The target is a DUF1330 domain-containing protein from Alphaproteobacteria.

Target sequence: MTDTIDTADRIDALIAHYGNGEDGSSPTRTQWARIFARDPAHPITLLNFFKLRAAAEYAPGINLAGSGQDAFERYAAVSIPSMEEAGGKFLMVAPFEGSFAGTEKDWDVIAVGSYPDAHALLTLYENSDYQEAYFHRTAACAAQEVLIGAA

Starting minibinder sequence: SLSVSEQNAALAALGLEIPEKGQRKYRELKREHDNGMSKEEFARRKKELPEEIREAVRGWFKRMDAVRQ

The predicted pose of the binder on its target:
């Protein structure tokens, strides 16, 4: 039995862990709500664009260092098995080669993930191993965009 | 269906060789759990998977960086 209180509690927990999304490193409350409001049976594809920092930026008190790429590698080593556990699939992961139309972008990496439904995507983001590693992605990325495809 | 050689070439062309390798390690571990590995051992082995693939992931990103240069 789904109710609105359960959804609000889950979004609160996600925001408590990942942040409120104001810095673009994680979803905002509205962006989370969009996922919870979807048809639960419809597939979802995420198109991820990452710009990596030259040097990783970890929060004060975290004793880690390295390039942005080093930090992203720490995240990726966890996200790969976590994606399998959640039922997600990688459709493409490639270096960025530039814009073909529109405003020029200078991303570093494109990653495309497919999920059979919103439940699988939320399973990934609520997985404790994934949650514990996500700060490496935040430390790695100077900028990111994650766009939703409804397929 | 595709041969093993054709499947590997398709994965490499999409940048998926390392993700597939890491995901296969998880599937193999899950299969062991389904076949009788204890919950405690499964949890321990899951925590070890990232380190087991760490060098492969580093090589993967090194190759992507070389393409961008």
């Amino acid at each position: 039995m789904t109710d609105t209180i359960d959804t609000a509690d889950r979004i609160d927990a996600l925001i408590a862990h990942y942040g409120n999304g104001e810095d673009g490193s994680s979803p905002t409350r509205t962006q989370w709500a969009r996922i919870f409001a979807r048809d639960p049976a419809h597939p979802i594809t995420l198109l991820n664009f990452f710009k990596l920092r030259a040097a990783a930026e970890y929060a004060p008190g975290i004793n880690l260092a390295g390039s942005g790429q080093d930090a992203f590698e720490r995240y990726a080593a966890v996200s790969i098995p976590s994606m399998e556990e959640a039922g997600g699939k990688f459709l493409m992961v490639a270096p960025f080669e530039g814009s073909f139309a529109g405003t020029e972008k200078d991303w570093d990496v494109i990653a495309v993930g497919s999920y059979p439904d919103a439940h699988a995507l939320l399973t990934l983001y609520e997985n404790s191993d994934y949650q514990e590693a996500y700060f490496h992605r935040t430390a790695a990325c100077a900028a990111q965009e994650v766009l939703i495809g409804a397929a | 269906s595709l041969s093993v050689s054709e499947q590997n070439a398709a994965l490499a062309a999409l940048g998926l060789e390392i993700p597939e390798k890491g995901q296969r390690k998880y599937r193999e571990l899950k299969r062991e759990h389904d076949n009788g590995m204890s919950k405690e051992e499964f949890a321990r082995r899951k925590k070890e998977l990232p380190e087991e693939i760490r060098e492969a992931v580093r090589g993967w990103f090194k190759r992507m960086d070389a393409v961008r240069q």

Every structure and binding outcome described here was predicted by computer, and none was measured in an experiment.

The first variant combined G15->F in the binder's first helix with K62->H and M64->L in its second, and was predicted to weaken binding greatly. M64 had rested against target V93, A94 and P95, while the other two positions only grazed the target. No reliable complex emerged, and no single mutation could be blamed.

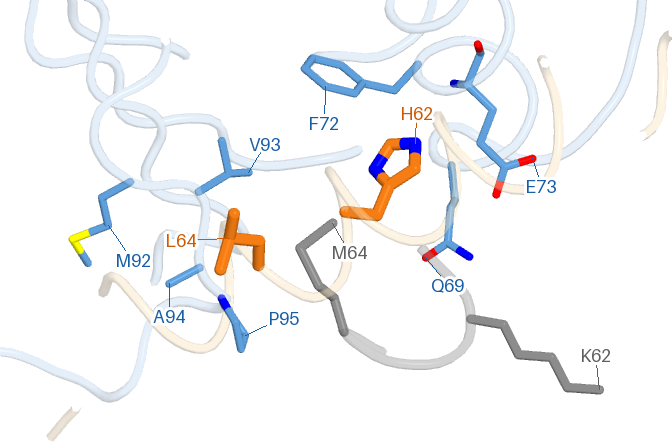
M64->L and K62->H overlaid on the earlier pose near target Q69 and V93 to P95, with old side chains gray, new ones orange and target residues blue. Dashes in these pictures mark polar contacts in a single prediction; the discussion ignores those that don't recur across predictions.

M64->Y alone was computed to be strongly unfavorable. Of methionine's three partners, tyrosine kept only P95, and binder L14 lost its backbone hydrogen bond to target V93. The rigid ring may have fitted poorly in this pose.

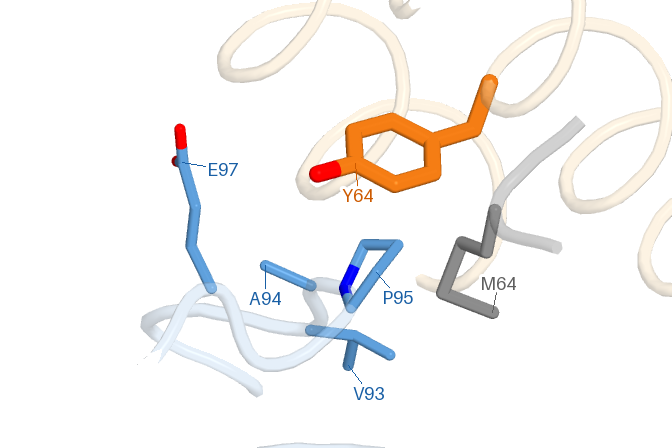
M64->Y beside target V93, A94, P95 and E97.

With G22->Q, in the first helix, computed binding went up, and this became the working design. Glutamine, like glycine, hardly reached target I80, so any benefit was probably indirect. Binder N8 gained a hydrogen bond to target E97 and binder L11 met target P95, although the L14 backbone bond and two salt bridges disappeared.

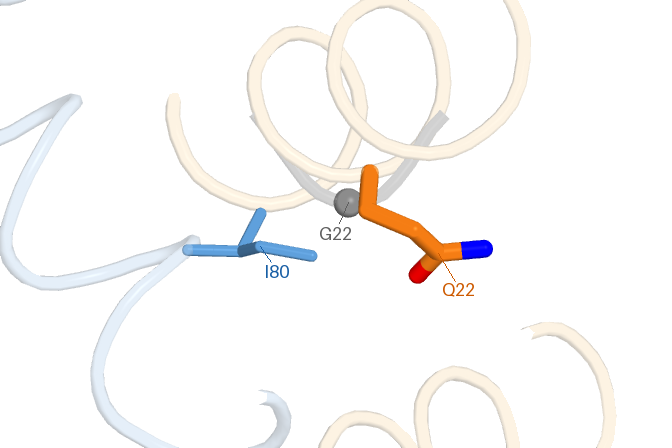
G22->Q near target I80.

Next, Q7->K and P19->A in the first helix, together with M64->Y, left predicted binding about level, and the working design stayed. Position 7 made no lasting contact either way, and alanine 19 kept target F90 but lost I80. This time the tyrosine hydrogen-bonded to target D108, which may explain why it was tolerated.

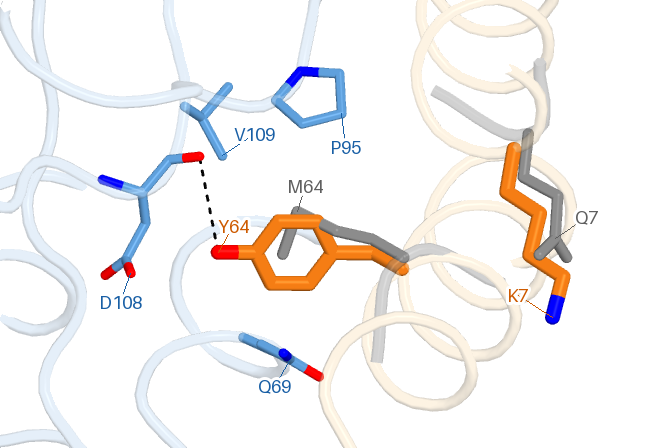
M64->Y and Q7->K, with target Q69, P95, D108 and V109.

The combination of K30->A, R58->E and R68->A was expected to hurt badly. These binder residues, spread over both helices, had formed salt bridges with target E85, E73 and D108, respectively. With all three positive charges gone, no dependable pose was found.

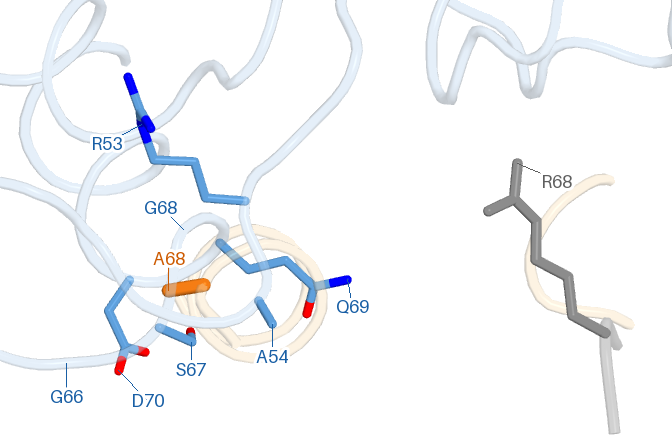
R68->A overlaid on the earlier pose, near target R53, A54 and G66 to D70.

R31->E, R44->K and M64->Y together made little difference to computed binding and were not kept. Positions 31 and 44, one in each helix, had no steady partner before or after. Tyrosine 64 again bonded to target D108, while binder R68 lost its hydrogen bond to that residue's backbone, perhaps an even trade.

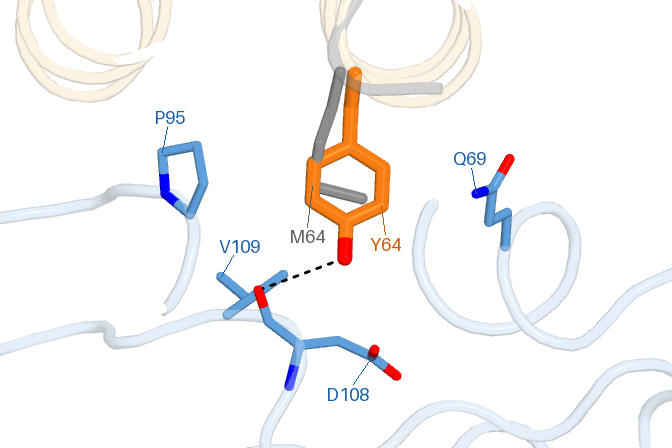
M64->Y with target Q69, P95, D108 and V109.

A variant carrying L11->S, A12->I and D65->N was far inferior by the score. In the first helix, the small, polar serine gave up leucine's contact with target P95, and isoleucine 12 only brushed target L91. In the second, asparagine lost aspartate's hydrogen bond to target Q69. Any of these could have contributed.

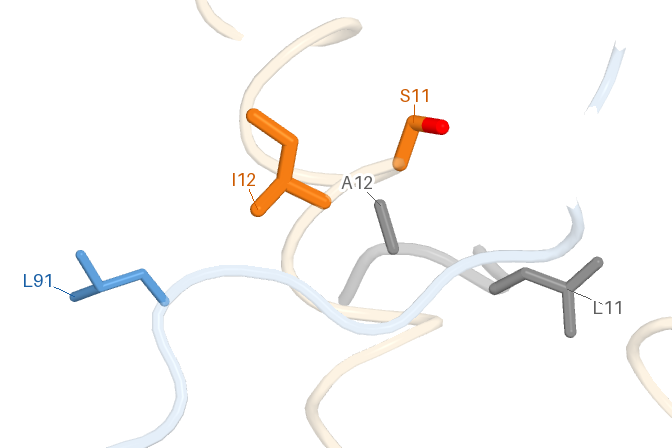
A12->I and L11->S near target L91, with the old binder overlaid on the new pose.

L16->K was predicted to weaken binding sharply. This first-helix leucine had lain against F90, L91 and M92 on a target strand, and lysine held none of them. Losing that hydrophobic contact was a plausible cause in this design.

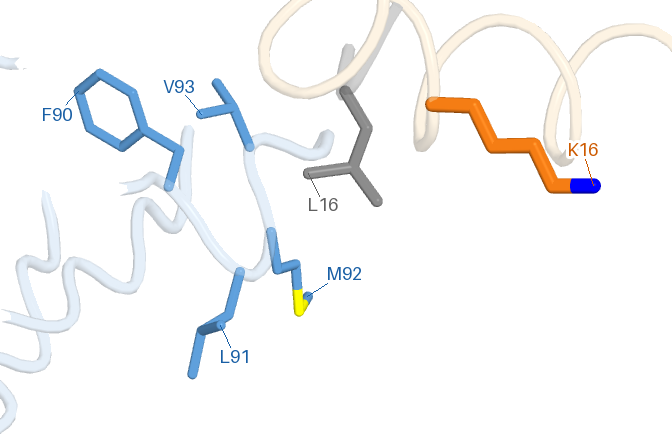
L16->K beside target F90 to V93.

Computed binding went down with P50->I, in the second helix. Isoleucine settled against target A77 and V78, where proline had only skimmed A77. However, binder N8 and L11 lost their hold on target E97 and P95, so distant losses may have outweighed the local gain.

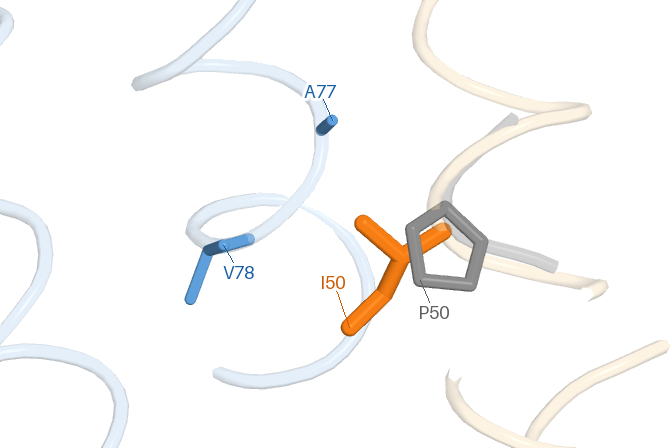
P50->I beside target A77 and V78.

P19->A on its own was computed to be roughly neutral and was set aside. Alanine again kept target F90 and lost I80, while binder A12 picked up target A94. The proline ring seemed dispensable.

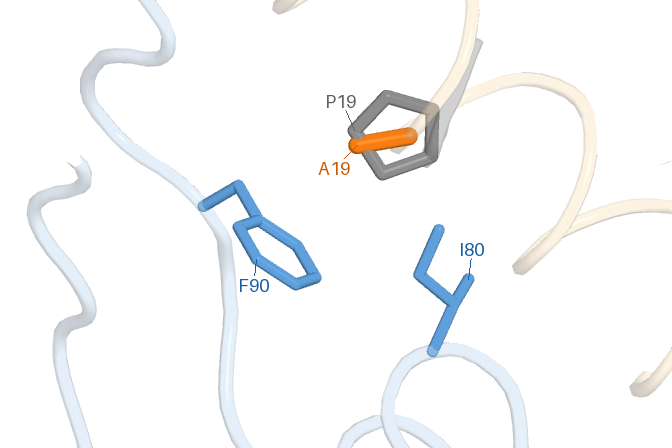
P19->A with target I80 and F90.

Three second-helix mutations, P50->M, W60->E and D65->N, were together expected to hurt severely. Methionine met target A77, and asparagine preserved the bond to target Q69. Tryptophan had covered target V93, A94, P95 and V109, whereas glutamate found no stable partner. Trading a large aromatic group for a charge on this nonpolar patch was the likeliest cause, though it was not tested alone.

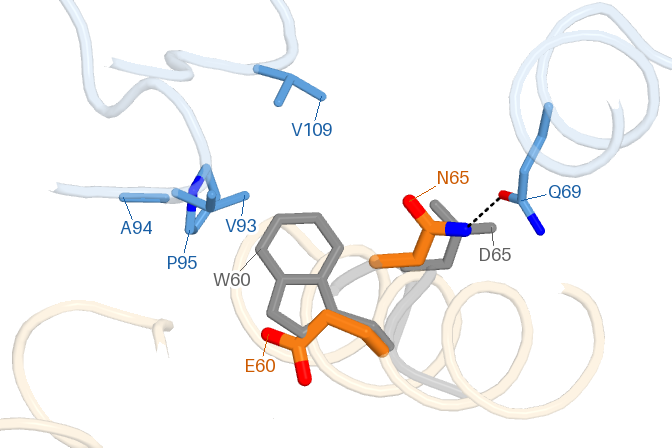
W60->E and D65->N, with target Q69, V93 to P95 and V109.

R58->E by itself was computed to be highly unfavorable. From the second helix, arginine had lain against target E73 and formed a salt bridge with it. The variant had no trustworthy pose, presumably because attraction had turned into repulsion.

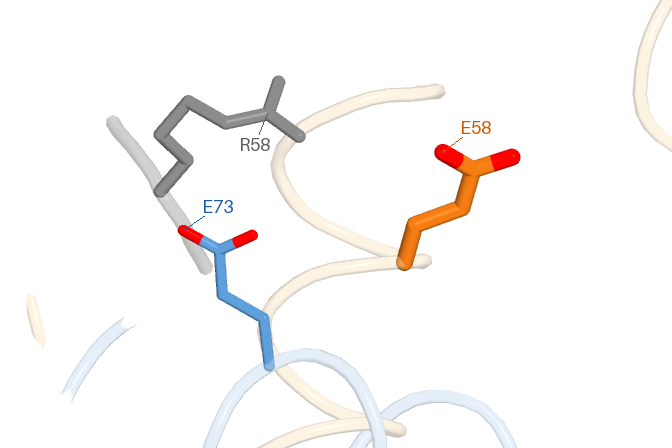
R58->E overlaid on the earlier pose beside target E73.

With R27->D, in the first helix, computed binding went down steeply. Arginine had paired with target E84, and the short, acidic replacement yielded no convincing complex. This part of the target also appeared to need an opposing charge.

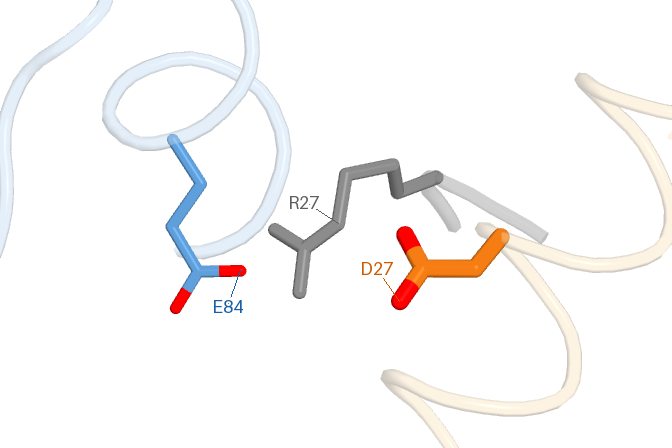
R27->D near target E84.

Q23->F, K30->T and I53->L together were predicted to weaken binding substantially. In the first helix, Q23 had hydrogen-bonded to target E84 and the backbone of G88, which a phenylalanine side chain cannot do, and K30 had paired with target E85. In the second, I53 had nestled among target A76, A77, I80 and P81. No reliable pose remained to help separate the effects.

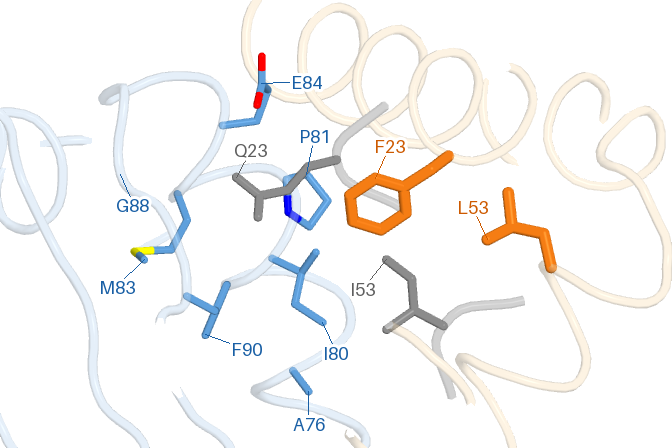
Q23->F and I53->L overlaid on the earlier pose, near target A76, I80, P81, E84, G88 and F90.

The variant with L11->N, I53->M and F61->Y proved much inferior by the score. It altered three hydrophobic contacts: L11 with target P95, I53 with the target helix around I80, and second-helix F61 with target L52, Q69 and F72. Added polarity or altered shape may have spoiled the fit, but the pose was too uncertain to tell.

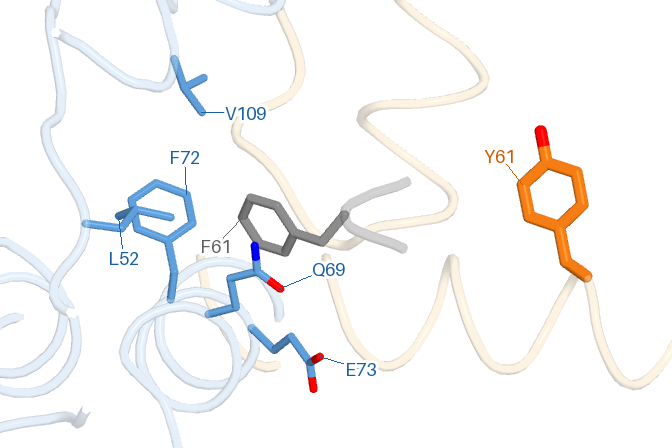
F61->Y overlaid on the earlier pose, with target L52, Q69, F72, E73 and V109.

P19->A, Q22->G and P50->I together were predicted to strengthen binding, and this variant became the working design. Alanine 19 now touched both target I80 and F90, and the restored glycine 22 still only grazed I80. Isoleucine 50 again met target A77 and V78, this time without the losses at binder N8 and L11. Since P19->A alone had been neutral and P50->I alone unfavorable, the gain seemed to depend on the combination.

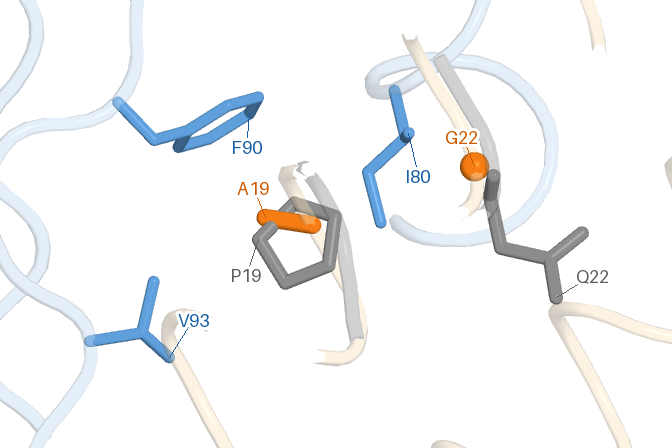
P19->A and Q22->G, with target I80, F90 and V93.

L16->K, applied to this working design, left computed binding essentially unchanged and was not adopted. Leucine had touched target F90 and L91, and lysine retained L91, possibly through its aliphatic stem. Keeping some contact may explain why the same mutation was so much milder than before.

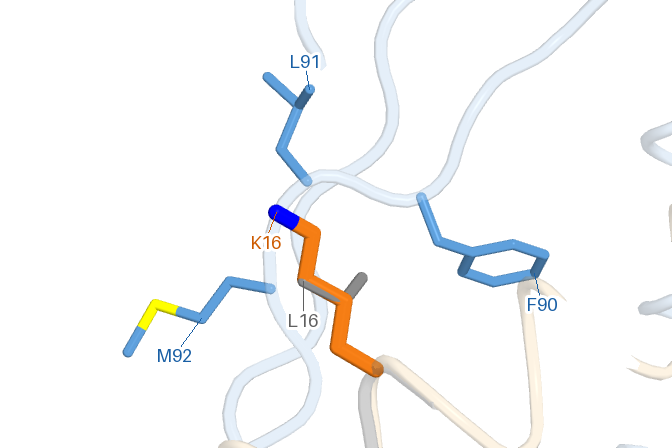
L16->K beside target F90, L91 and M92.

The best design overall therefore came from P19->A, Q22->G and P50->I. With glycine 22 restored, it differed from the start only by A19 and I50, yet it was far superior by the score, and its interface was predicted with confidence.

Final sequence: SLSVSEQNAALAALGLEIAEKGQRKYRELKREHDNGMSKEEFARRKKELIEEIREAVRGWFKRMDAVRQ

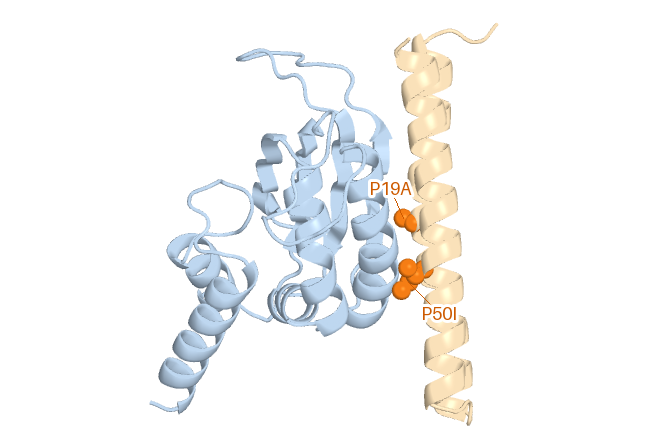
The final complex, with the target pale blue, the binder pale orange and side chains that differ from the start as orange spheres.

For this target, the predictions favored a hydrophobic binding face supported by positive charges. The clearest evidence was for binder R27 opposite target E84 and binder R58 opposite target E73, since an acid at either position was very costly. Binder K30 and R68 also paired with target E85 and D108, and binder Q23 hydrogen-bonded to target E84 and G88, although these were only changed in groups.

On the nonpolar surface, the favored binder set W60 on target A94, P95 and V109, L11 and M64 on target P95, and F61 against target L52 and F72. Binder A19 and I53 met target I80, while binder I50 covered target A77 and V78. Leucine at 16 and methionine at 64 were the safer choices, because lysine and tyrosine, respectively, were tolerated only in some backgrounds. The predictions argued against placing acids opposite the target's glutamates, against stripping hydrophobic side chains from the patch around target P95, and against assuming that a mutation would behave alike in every design.